Interviewer: The target is the small CPxCG-related zinc finger protein from Achromobacter, possibly just one domain of it: MATCNDCSAIEPDKRGAAGHPHLVSLGEVRSMEAARKGARQELFVCARCDTEWEYTHDKRDETAGWRRVQPAREHTRG

The starting nanobody, numbered sequentially along its chain, is: DVQLQESGGGLVQAGGSLRLSCAASGSLFSFNRVGWWRQAPGKEREFVARINSAGSTLLADSVKGRFTISIDSAENTLALQMNRLKPEDTAVYYCFALDGSMYWGQGTQVTVSS

Computed backbone of the complex, before any changes:
Amino acid sequence: MATCNDCSAIEPDKRGAAGHPHLVSLGEVRSMEAARKGARQELFVCARCDTEWEYTHDKRDETAGWRRVQPAREHTRG
Amino acid sequence: DVQLQESGGGLVQAGGSLRLSCAASGSLFSFNRVGWWRQAPGKEREFVARINSAGSTLLADSVKGRFTISIDSAENTLALQMNRLKPEDTAVYYCFALDGSMYWGQGTQVTVSS
Repeated sequence: MATCNDCSAIEPDKRGAAGHPHLVSLGEVRSMEAARKGARQELFVCARCDTEWEYTHDKRDETAGWRRVQPAREHTRG
Repeated sequence: DVQLQESGGGLVQAGGSLRLSCAASGSLFSFNRVGWWRQAPGKEREFVARINSAGSTLLADSVKGRFTISIDSAENTLALQMNRLKPEDTAVYYCFALDGSMYWGQGTQVTVSS
């Protein structure tokens, strides 16, 4: 399914970057690592294009923010 | 016009198991995403698990290794098998389905006693 223009405009891995109005929260994602750091994660899905996003709130990490959820992938060697 | 009905909740001792079911009025395979979330009193909604349109599953870290999500195609039901239950799993569990619009059921209560 093609990623919509709004999802394509999200700047990943940047703390404080804007999302868009069609993201629907599927709720908090809790993990031991995030809790130790004082970070929180929330899972979203775009109601228009079905792309999944996690948002990590971590005031100590400039690269926190939006990250597209990916299935596990095997890297191929060149 | 899509109706979802959760069932299978109840009271269980810690370490026990429950299997939740969600019946849908339309084919579960027509949705881009089906899954479960839960909410305990005084807490925000917590993601539990989902199956996407490719059949790939995602489970929250808090339930990985204990819960399994699946679709029974013969019965057209979404299932959540919950093993090694803990008191912190106590919540109302909701199934959801997304096909451009989001649909939820009424929820089923799961209570885990120590």

Designer: Every structure and binding effect here is a computational prediction, with no experimental measurement behind it.

Interviewer: Binder N32, in CDR1, hydrogen-bonds to target D50, and G100, in CDR3, grazes target A47. What happens with N32→Y + G100→Y?

Designer: Predicted binding gets weaker, with no reliable pose. Two bulky rings may crowd this edge, but either could be responsible.

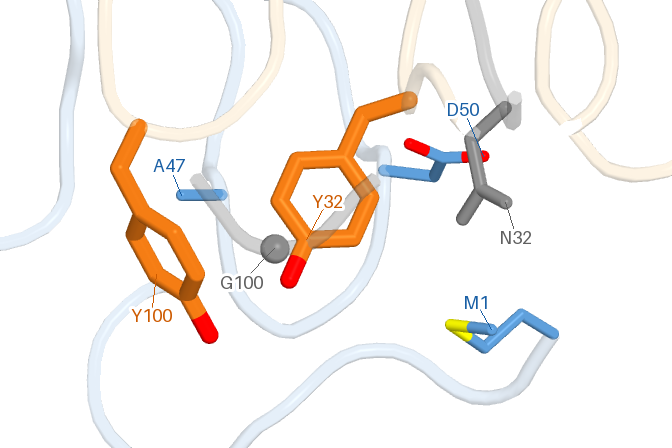
N32→Y + G100→Y near target M1, A47 and D50, with old side chains gray, new ones orange and target residues blue. These views use one predicted model apiece and draw its polar contacts as dashes; some don't hold up in repeat predictions, and the text doesn't count them.

Interviewer: Binder R50, in CDR2, forms a salt bridge with target E52, and F96, in CDR3, rests on target L26. Does R50→Y + F96→N attach better?

Designer: No, it is predicted to attach less well, and its placement is uncertain. Giving up both a charge pair and a hydrophobic contact is a plausible cause.

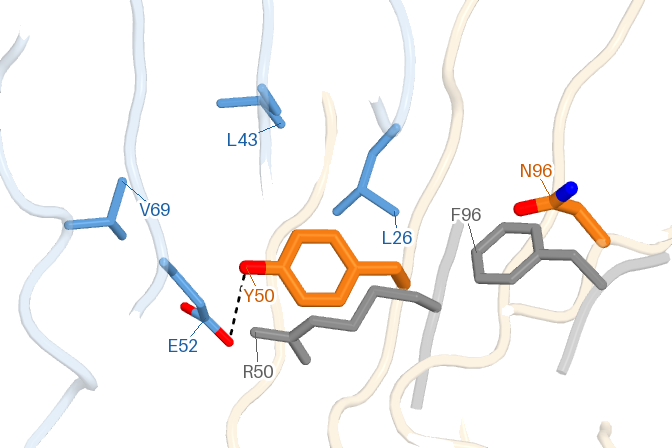
R50→Y + F96→N with target L26, L43, E52 and V69.

Interviewer: Binder L98, in CDR3, leans on target V45, and N32 still bonds to target D50. Can N32→R + L98→V out-bind the baseline?

Designer: Yes, in the prediction it can, and it becomes the baseline. V98 keeps the V45 contact, while R32 lightly touches target M1, R48 and D50. Binder M102 gains target V24, and binder E44 gains a backbone hydrogen bond with target R30, though binder D61 leaves target S31. The smaller valine may let the surfaces settle together, but neither mutation is tested alone.

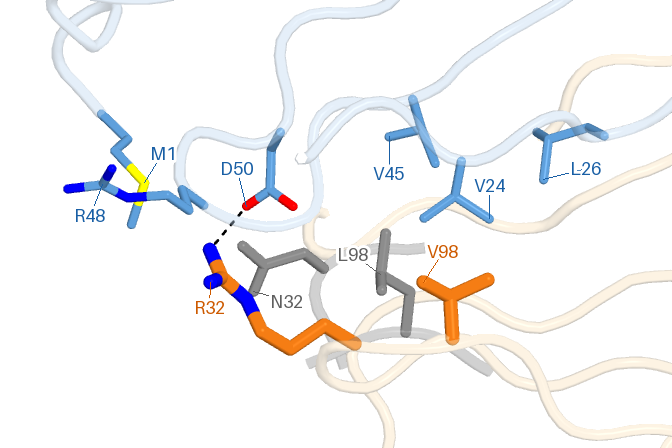
N32→R + L98→V with target M1, V24, L26, V45, R48 and D50.

Interviewer: With those light R32 contacts, and G100 still brushing target A47, what does R32→Q + G100→S do?

Designer: Predicted binding gets much weaker, and no dependable pose emerges. Losing the positive charge near target D50 may matter, as may losing glycine's flexibility.

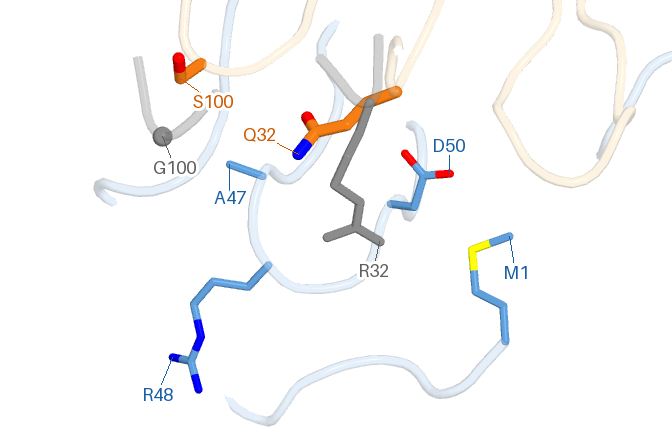
R32→Q + G100→S with target M1, A47, R48 and D50.

Interviewer: Back to binder R50, paired with target E52, and F96, against target L26. Does R50→K + F96→L improve attachment?

Designer: No, predicted attachment is far poorer, with no trustworthy pose. Charge and hydrophobicity are preserved, so arginine's reach or phenylalanine's broad ring may be what counts.

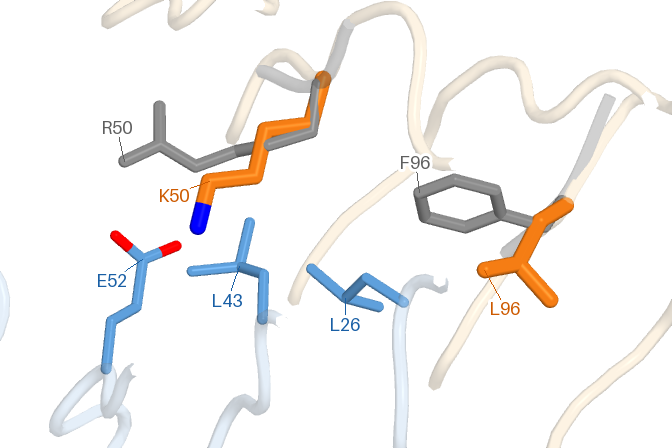
R50→K + F96→L, laid onto the earlier design's pose, with target L26, L43 and E52.

Interviewer: Can R32→S + F96→D beat the baseline, where R32 skims target M1, R48 and D50 and F96 covers target L26?

Designer: No, the prediction falls far short and gives no firm placement. Burying aspartate against leucine is probably costly, although the lost arginine could contribute.

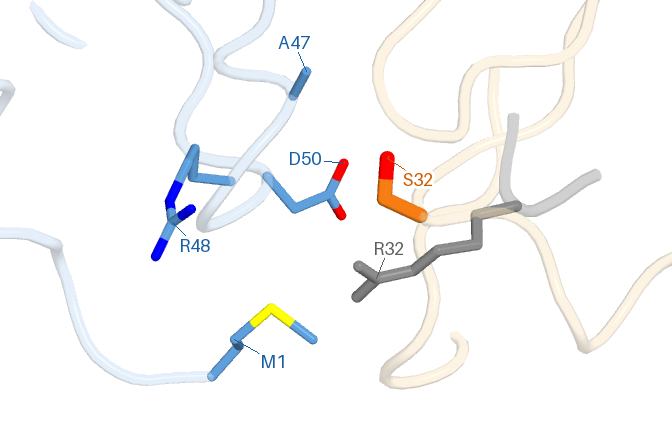
R32→S with target M1, A47, R48 and D50.

Interviewer: Binder R33, in CDR1, lies against target V45 and makes a salt bridge with target D50. What happens with R33→P?

Designer: Predicted binding improves, and this is the new baseline. P33 sits against both V45 and D50, and binder V98 adds contacts with target V24 and A47. Proline's compact ring may stiffen the loop and fit well enough to outweigh the lost salt bridge.

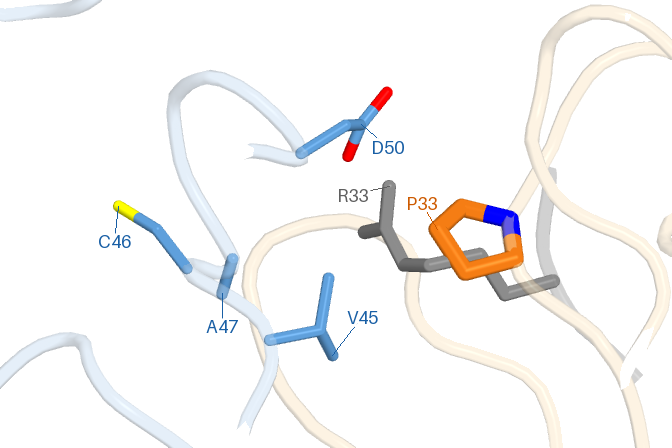
R33→P with target V45, C46, A47 and D50.

Interviewer: Binder R50 now pairs with target E52 and E74, and V98 touches target V24, V45 and A47. Does R50→F + V98→I attach better?

Designer: No, it is expected to attach less well. F50 lies against target L26 and E52 but cannot form salt bridges, and I98 loses V24. Binder E44 also loses its bond to target R30. New contacts, including a hydrogen bond from binder N52 to target E52, apparently don't compensate.

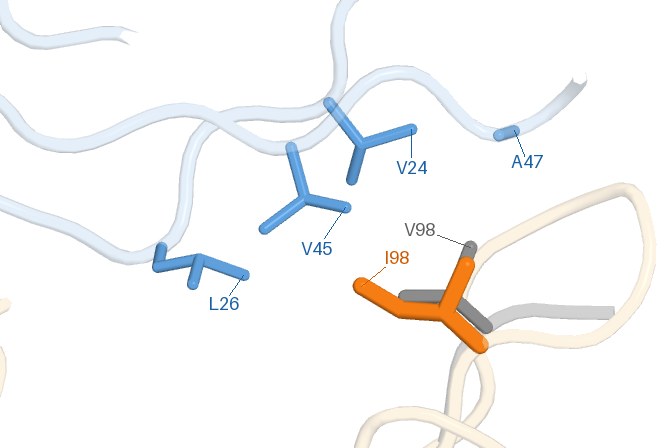
V98→I with target V24, L26, V45 and A47.

Interviewer: Binder P33 rests on target V45 and D50, with G100 just reaching target A47. Can P33→T + G100→S outdo the baseline?

Designer: No, it falls short in the prediction. T33 only grazes target L26 and V45, while S100 touches A47 as faintly as glycine does. Binder R32 gains hydrogen bonds to the backbone of target A47 and R48, yet looser packing at 33 may cost more. The serine could also share the blame.

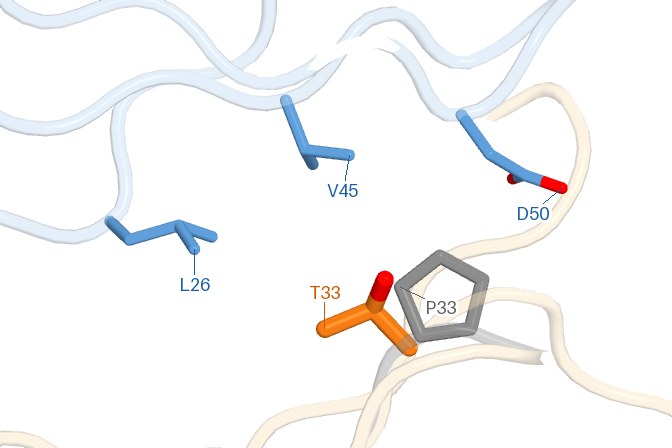
P33→T with target L26, V45 and D50.

Interviewer: In CDR2, T57 brushes target E74 and L59 has no lasting contact. What comes of T57→D + L59→E?

Designer: Predicted binding is roughly unchanged, so the baseline stays. D57 forms a salt bridge with target R77, and E59 skims target H75. A charge pair near the chain's end, probably exposed and mobile, may be worth little.

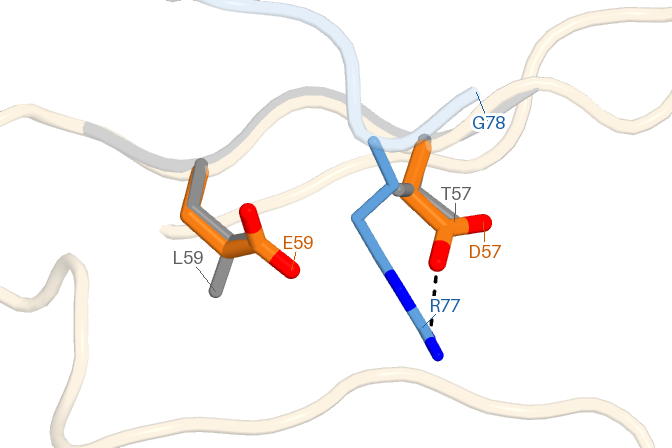
T57→D + L59→E with target R77 and G78.

Interviewer: Binder M102, in CDR3, sits against target V24. Is attachment better after M102→L?

Designer: No, it is predicted to be about as before, and methionine stays. Leucine keeps the V24 contact, and binder W37 picks up target L26. Either hydrophobic side chain seems to serve.

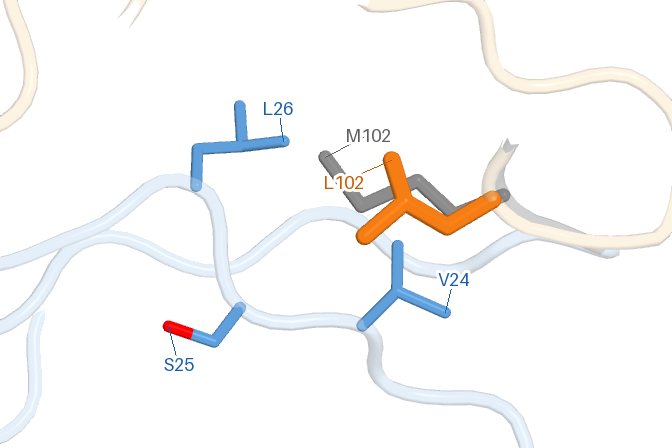
M102→L with target V24, S25 and L26.

Interviewer: In CDR3, V98 contacts target V24, V45 and A47, while S101 grazes A47. Can V98→A + S101→R out-bind the baseline?

Designer: No, it is predicted to fall far short, without a convincing pose. Alanine may leave the hydrophobic patch underfilled, or arginine may crowd its edge.

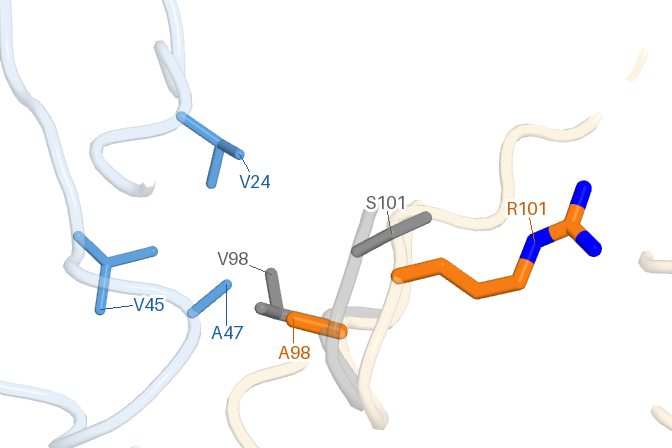
V98→A + S101→R, laid onto the earlier design's pose, with target V24, V45 and A47.

Interviewer: In CDR2, binder N52 lightly touches target E52 and E74, and L58 brushes target L43. What happens with N52→L + L58→Y?

Designer: Predicted binding drops sharply, and the pose is uncertain. Such faint original contacts don't explain it, though leucine beside acidic groups or a bulky tyrosine could fit poorly.

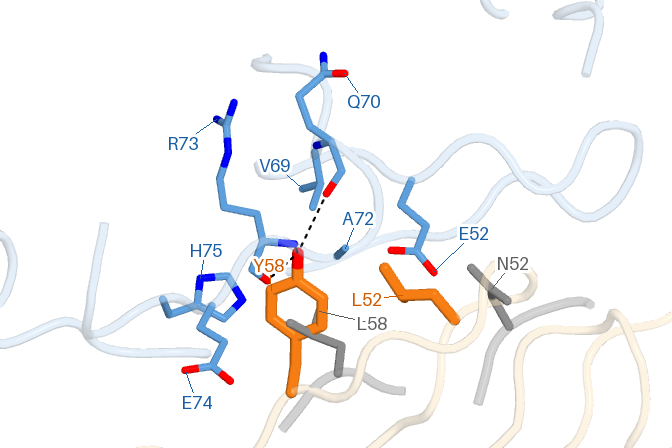
N52→L + L58→Y with target E52, V69, Q70, A72, R73, E74 and H75.

Interviewer: A54 and G55, also in CDR2, have no stable target contacts. Does A54→R + G55→R attach better?

Designer: Yes, it is predicted to, and both arginines join the baseline. R54 only grazes target M1, and R55 holds no contact. Binder R32, however, gains a salt bridge with target D50 and a hydrogen bond to the backbone of target R48, while binder P33 loses D50 and V98 loses target A47. The benefit may be indirect, through shifted loops or added positive charge near the target's acidic residues.

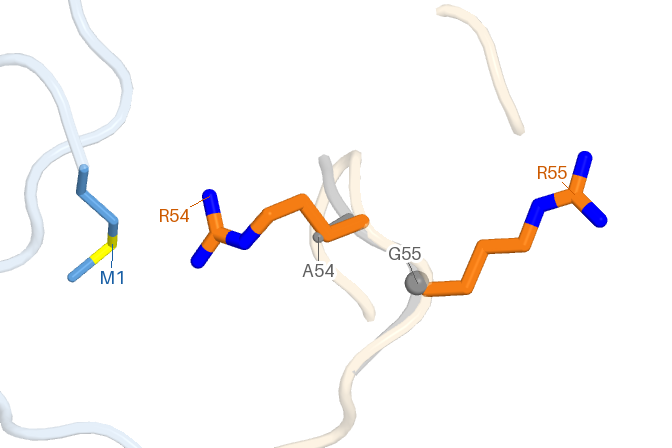
A54→R + G55→R with target M1.

Interviewer: Binder S53, in CDR2, hydrogen-bonds to target D50, and V98 sits on target V24 and V45. Can S53→G + V98→F beat the baseline?

Designer: No, its predicted binding is far weaker, with no credible pose. Glycine removes the bonding hydroxyl, and phenylalanine may be too large for valine's space; the effects can't be separated.

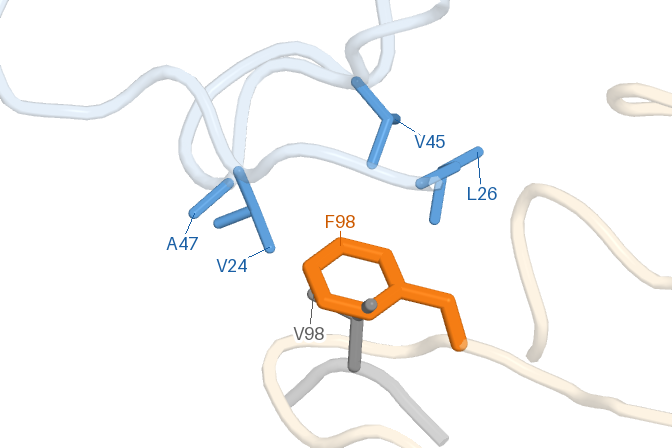
V98→F with target V24, L26, V45 and A47.

Interviewer: Binder R54 makes only that glancing contact with target M1. What happens with R54→F?

Designer: Predicted binding gets weaker. F54 also grazes M1, but binder R32 loses its salt bridge with target D50 and its bond to target R48, even as P33 regains D50 and V98 regains target A47. This single mutation suggests R54 helps indirectly, by supporting that R32 arrangement.

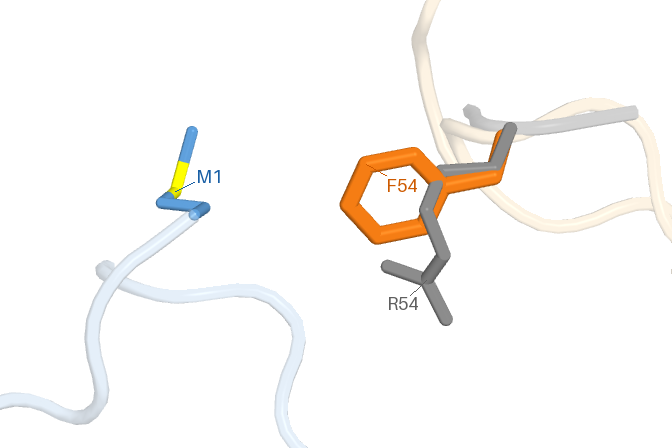
R54→F with target M1.

Interviewer: Which design is best overall?

Designer: The one carrying N32→R + R33→P + A54→R + G55→R + L98→V. It is predicted to bind far better than the start, with a confidently modelled interface: DVQLQESGGGLVQAGGSLRLSCAASGSLFSFRPVGWWRQAPGKEREFVARINSRRSTLLADSVKGRFTISIDSAENTLALQMNRLKPEDTAVYYCFAVDGSMYWGQGTQVTVSS

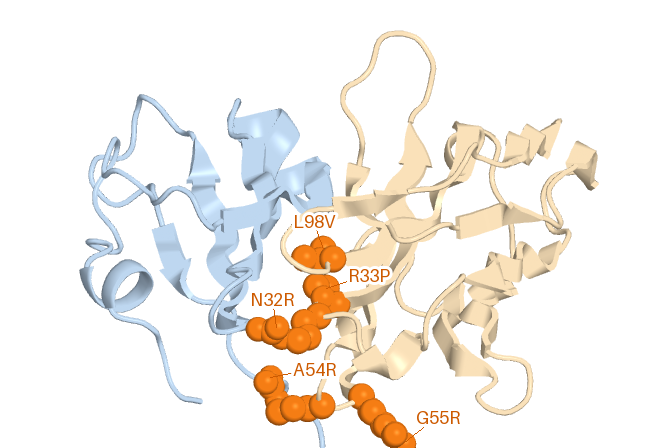
The whole final complex, with the target pale blue, the binder pale orange and side chains that differ from the start as orange spheres.

Interviewer: What does this target want from a binder?

Designer: The predictions favor hydrophobic cover for its strand residues V24, L26, L43 and V45. The binder supplies aromatic rings at F47 and F96, compact side chains at P33 and V98, and methionine or leucine at 102. The framework, never mutated here, also contributes: binder R45 and F47 make backbone hydrogen bonds with target E28, and binder E46 pairs with target R30.

On the acidic side, they favor binder R32 and the S53 hydroxyl at target D50, binder R50 at target E52, and arginine at 54 nearby. The contribution of binder R55 is unresolved.

They disfavor replacing binder R50 or F96, moving away from valine at 98, or replacing G100, although all that evidence comes from paired mutations. Extra salt bridges are not automatically helpful: adding one at the target's tail brings no predicted gain, while trading one for proline at binder position 33 does.